Shaping a minibinder for a bacterial PTS EIIA domain

How can a helix cover oily side chains while satisfying the charges and backbone groups scattered among them? That is the problem posed by this site on a bacterial PTS EIIA type-2 domain-containing protein, approached here with a 68-residue minibinder. All structures and outcomes below are computed rather than measured, so real binding may differ.

Target sequence: MDDDILTIEEVARYLRVSERTVYDWAQKGEIPSGKIGTVWRFKKSDIERWVNERLSSNRPAGLIGSIQIQNIIAPNRVIFLNYAKKKDALVALAENLASAPQIKNKQDLVAEILRREDLMSTAIGRGIAIPHVRLSSVTDLVVSVGVSKCDIKDFQSLDDVPVRLLFMIAAAYNQHAYYLQTLSFFSARLKAAELRDSLLACSTPQEVYELLIKQDE

Starting binder, the first lead: SDEEEFLRLLGRRLMQNFFVDTGVDDPAITRDLREALARLEESGSPRAFGDFLEALRRYYEAVDRANQ

Does E5V/N17Y/E61L reduce binding to the target? Yes, predicted binding falls sharply. Binder Asn17, in helix 1, hydrogen-bonds to target Arg116 and the backbone of Ser121, while binder Glu5 and Glu61 only graze the surface. The variant cannot be placed reliably. Losing the small polar asparagine is a plausible cause, though the changes are not separated.

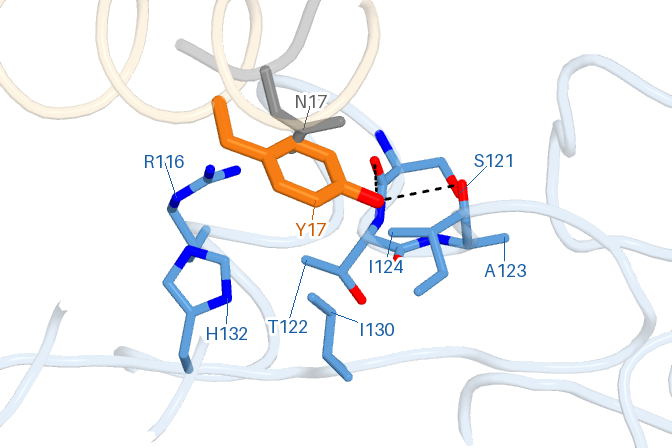
N17Y, with the old side chain gray, the new one orange, and target residues including Arg116, Ser121 and His132 blue. Here and below, any dashes link polar atoms that lie close in one sampled model; the discussion ignores those that don't recur across predictions.

Is binding preserved, improved, or reduced following V20A? Improved, in the prediction, and this variant becomes the current lead. Like valine, alanine rests against target loop residues Leu119 and Met120. Binder Tyr60 also gains a hydrogen bond to target Arg134, so the smaller side chain may let the binder settle differently.

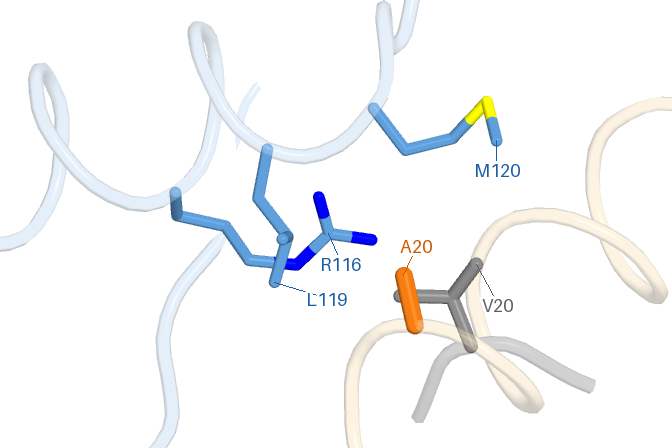
V20A beside target Arg116, Leu119 and Met120.

With R13A/N17F/D32P, does the binder become less sticky toward the target? Yes, it is modelled as less sticky. Binder Arg13 and Asn17 give up hydrogen bonds to target Arg116 and the backbone of Ser121, Ala123 and Gln156. Both replacements lie against target Ile124, which apparently does not compensate. Binder position 32 makes no lasting contact either way.

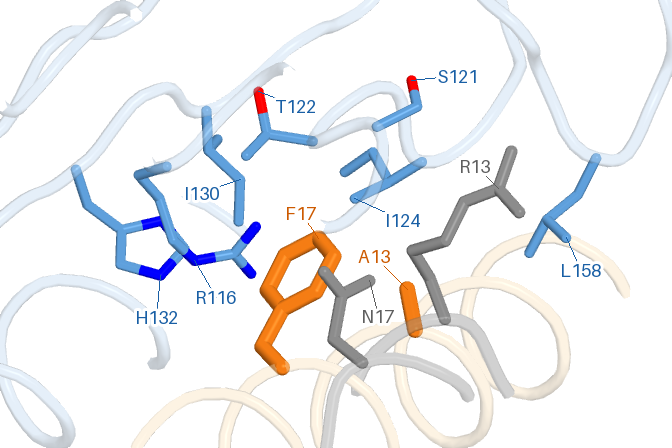
N17F and R13A among target Arg116, Ser121, Ile124 and His132.

True or false: E3Q/R13L/D21S would boost affinity. False; predicted affinity drops steeply, and no dependable bound arrangement emerges. In the current lead, Glu3 touches target Lys191, Arg13 bonds to the target's loop backbone, and Asp21 forms a salt bridge with target Arg116. Disturbing these polar contacts together may be too costly.

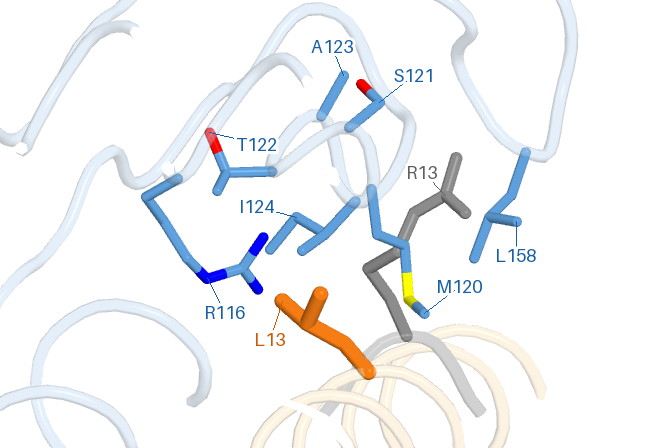
R13L near target Ser121, Ala123, Ile124 and Leu158.

Would E3K/L7I/F18N hurt how this binder sticks? Yes, it is predicted to hurt badly, leaving the binder's placement uncertain. Binder Glu3 and, marginally, Leu7 meet target Lys191, which a new lysine could repel. Binder Phe18 lies against target Tyr179 and Leu180 in the starting design, and asparagine would cover them poorly. Either effect could contribute.

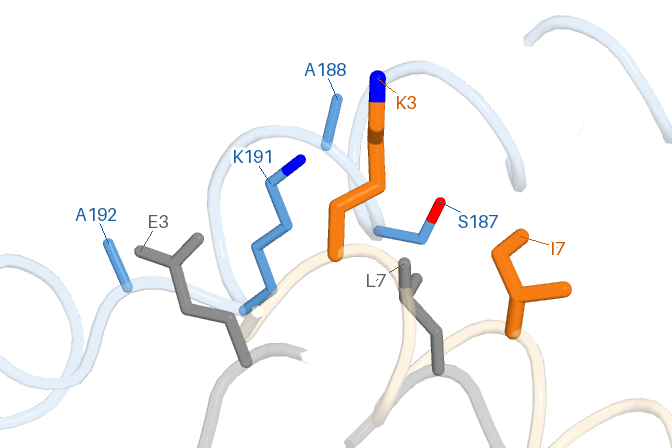
E3K and L7I overlaid on the earlier design's pose, near target Ser187 and Lys191.

Does L10F reduce binding? No, it is expected to increase it, and the change joins V20A in the current lead. Binder Leu10 contacts target Ile124 and Ser187; phenylalanine keeps both and also reaches Ile130 and Leu183. The ring probably fills this largely hydrophobic space between loop and helix more completely.

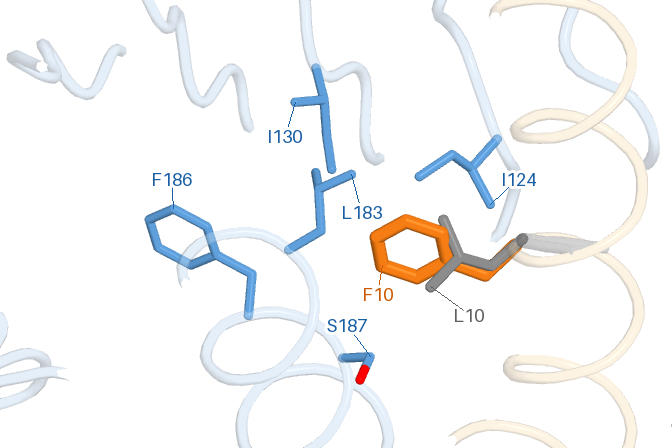
L10F among target Ile124, Ile130, Leu183, Phe186 and Ser187.

Is binding preserved, improved, or reduced following R13W/E54F/R57V? Reduced, by prediction. Tryptophan spreads across target Ile124, Ile130, His132 and Leu183, but trades arginine's backbone hydrogen bonds for a bond to Thr122. Binder Val57 nearly loses touch with target Leu180, and binder Phe54 finds no steady partner. No single change can take the blame.

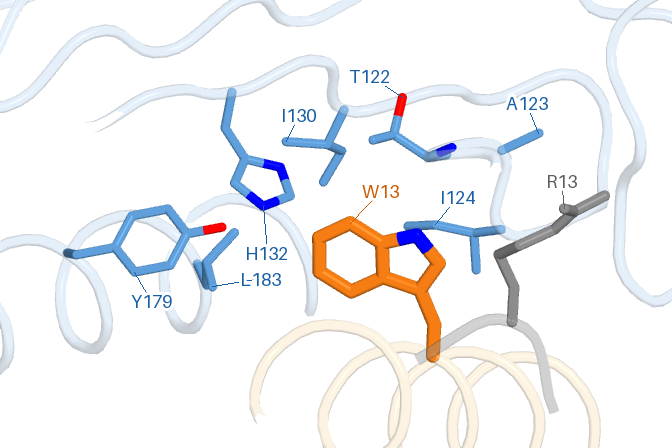
R13W with target Thr122, Ile124, Ile130, His132 and Leu183.

With F19K/Y59A/V63A, does the binder become less sticky? No, it is computed to be stickier, and all three changes enter the current lead. None of these positions holds a target contact before or after, so there is no direct explanation. Helix 3 may shift, since binder Arg57 now meets target Ala177 and binder Tyr60 meets target Leu180.

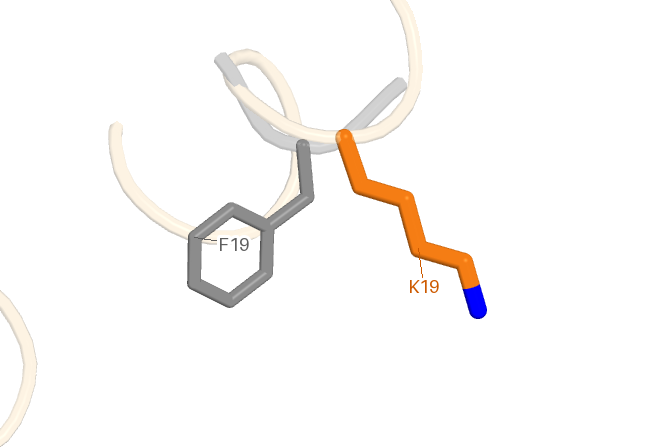
F19K, with no target residue near enough to be drawn.

True or false: E61H would boost affinity. False; predicted affinity stays about level, and the change is not kept. Binder Glu61 only brushes target His176, whereas histidine leans on target Gly29. This looks like an exchange of minor contacts at the rim.

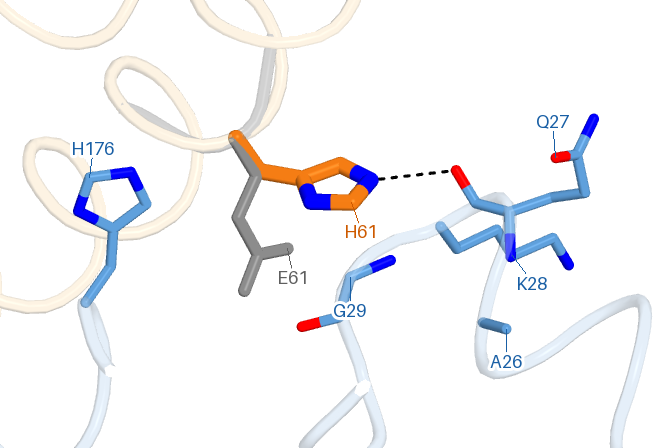
E61H, with the old binder overlaid on the new pose, near target Gly29 and His176.

Would L9V/D21A/E61K hurt how the binder sticks? Yes, a large loss is predicted. Binder Val9 keeps target Leu158 but loses Asp159, and binder Ala21 forfeits the salt bridge to target Arg116 and the hydrogen bond to His132. Binder position 61 stays peripheral. The missing polar group at 21 is a likely, though unproven, contributor.

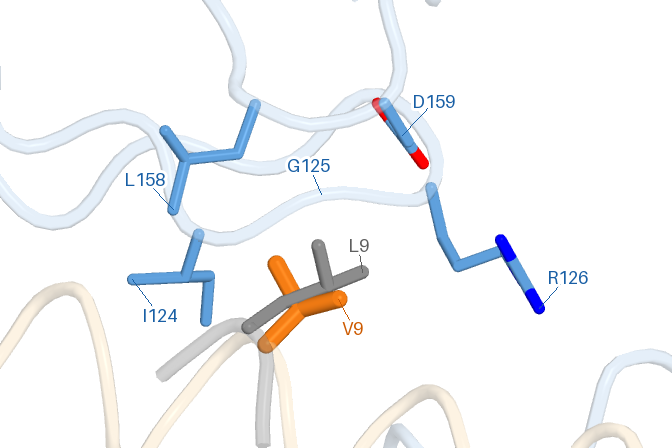
L9V near target Leu158 and Asp159.

Does N17E reduce binding? Yes, modelled binding falls greatly. Glutamate forms a salt bridge with target Arg116 and a hydrogen bond to His132, but loses asparagine's bond to the Ser121 backbone. Binder Asp21 also loses its bond to target His132. A compact, neutral amide that can donate hydrogen bonds seems to fit better than a longer acid competing with its neighbor.

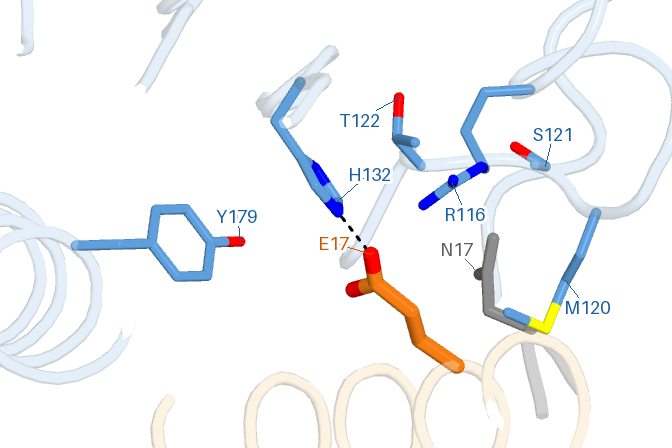
N17E among target Arg116, Met120, Ser121 and His132.

Is binding preserved, improved, or reduced following Y60V? Preserved, according to the prediction, and the current lead keeps tyrosine. Valine still touches target His176 but no longer reaches Leu180, suggesting that the ring is dispensable.

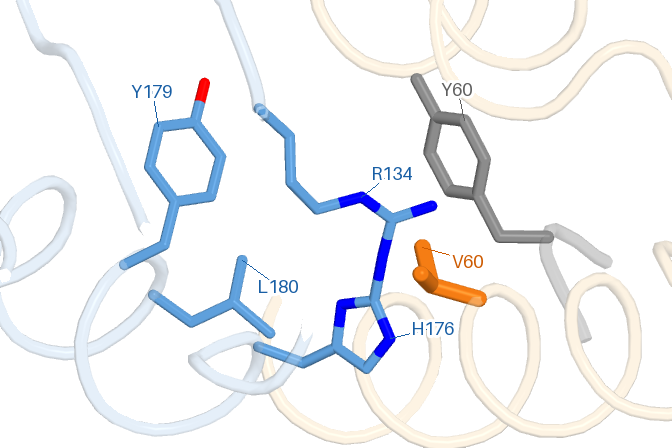
Y60V beside target His176 and Leu180.

With R13A alone, does the binder become less sticky? No, it is expected to be about equally sticky, and arginine stays. Alanine retains contact with target Ile124 but loses the bonds to the Ser121, Ala123 and Gln156 backbone. Those bonds may only just repay the cost of immobilizing arginine and stripping away its water. This points toward N17F or D32P in the earlier R13A/N17F/D32P variant, although the lead has since changed.

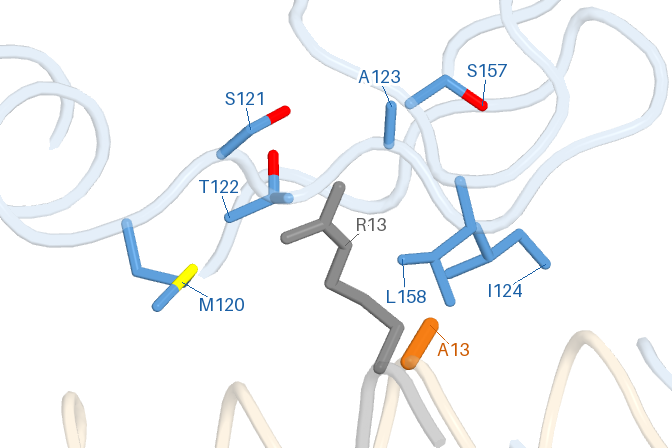
R13A near target Ser121, Ala123, Ile124 and Leu158.

True or false: L56D would boost affinity. False; computed affinity holds roughly steady, and leucine remains. Aspartate maintains the contact with target Leu180 and adds a hydrogen bond to His176, perhaps offsetting the lost hydrophobic surface.

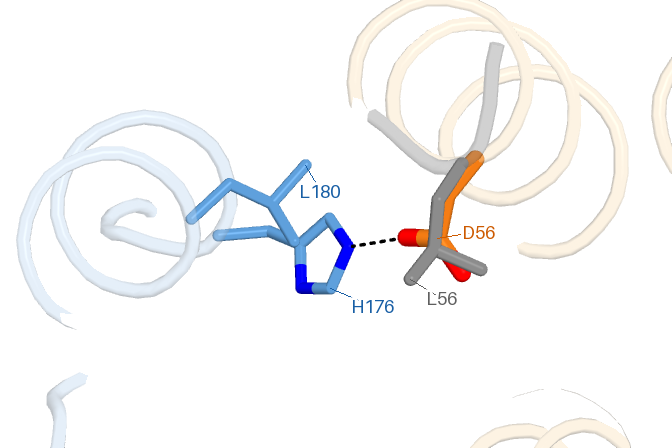
L56D beside target His176 and Leu180.

Would D21N hurt how the binder sticks? No real effect is predicted, and the current lead stands. Asparagine replaces the salt bridge to target Arg116 with a hydrogen bond and still bonds to His132, so hydrogen bonding seems more important here than charge. Binder Asn17 loses its bond to target Ser121, suggesting that this loss alone does not explain N17E.

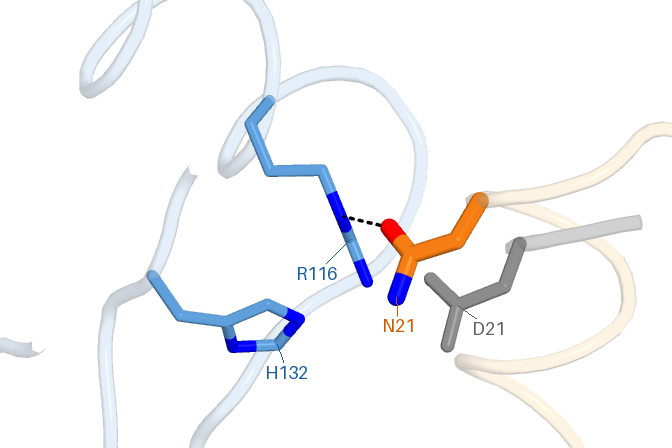
D21N with target Arg116 and His132.

The best design overall carries L10F/F19K/V20A/Y59A/V63A and is predicted to bind far better than the start.

Final sequence: SDEEEFLRLFGRRLMQNFKADTGVDDPAITRDLREALARLEESGSPRAFGDFLEALRRAYEAADRANQ

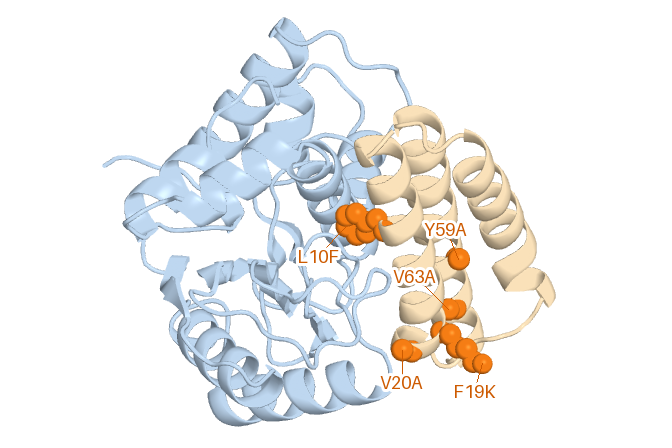
The final complex, with the target pale blue, the binder pale orange, and side chains that differ from the start as orange spheres.

What does this target want from a binder? The predictions favor an interface carried mainly by helix 1, with phenylalanine at 10 against target Ile124 and Ile130 and a small alanine at 20 against target Met120. They favor asparagine at binder position 17 and aspartate or asparagine at 21, both facing target Arg116 and His132. Binder Phe6 also nestles against the target, and binder Asp2 pairs with target Arg126 and Arg196, though neither position is varied.

Away from direct contact, the predictions prefer binder Lys19, Ala59 and Ala63 as a set, and they tolerate R13A, L56D, Y60V and E61H individually. The clearest thing to avoid is glutamate at 17. Aromatics at 17, bulky hydrophobics at 13, alanine or serine at 21, lysine at 3 and asparagine at 18 also look unfavorable, but appear only alongside other changes.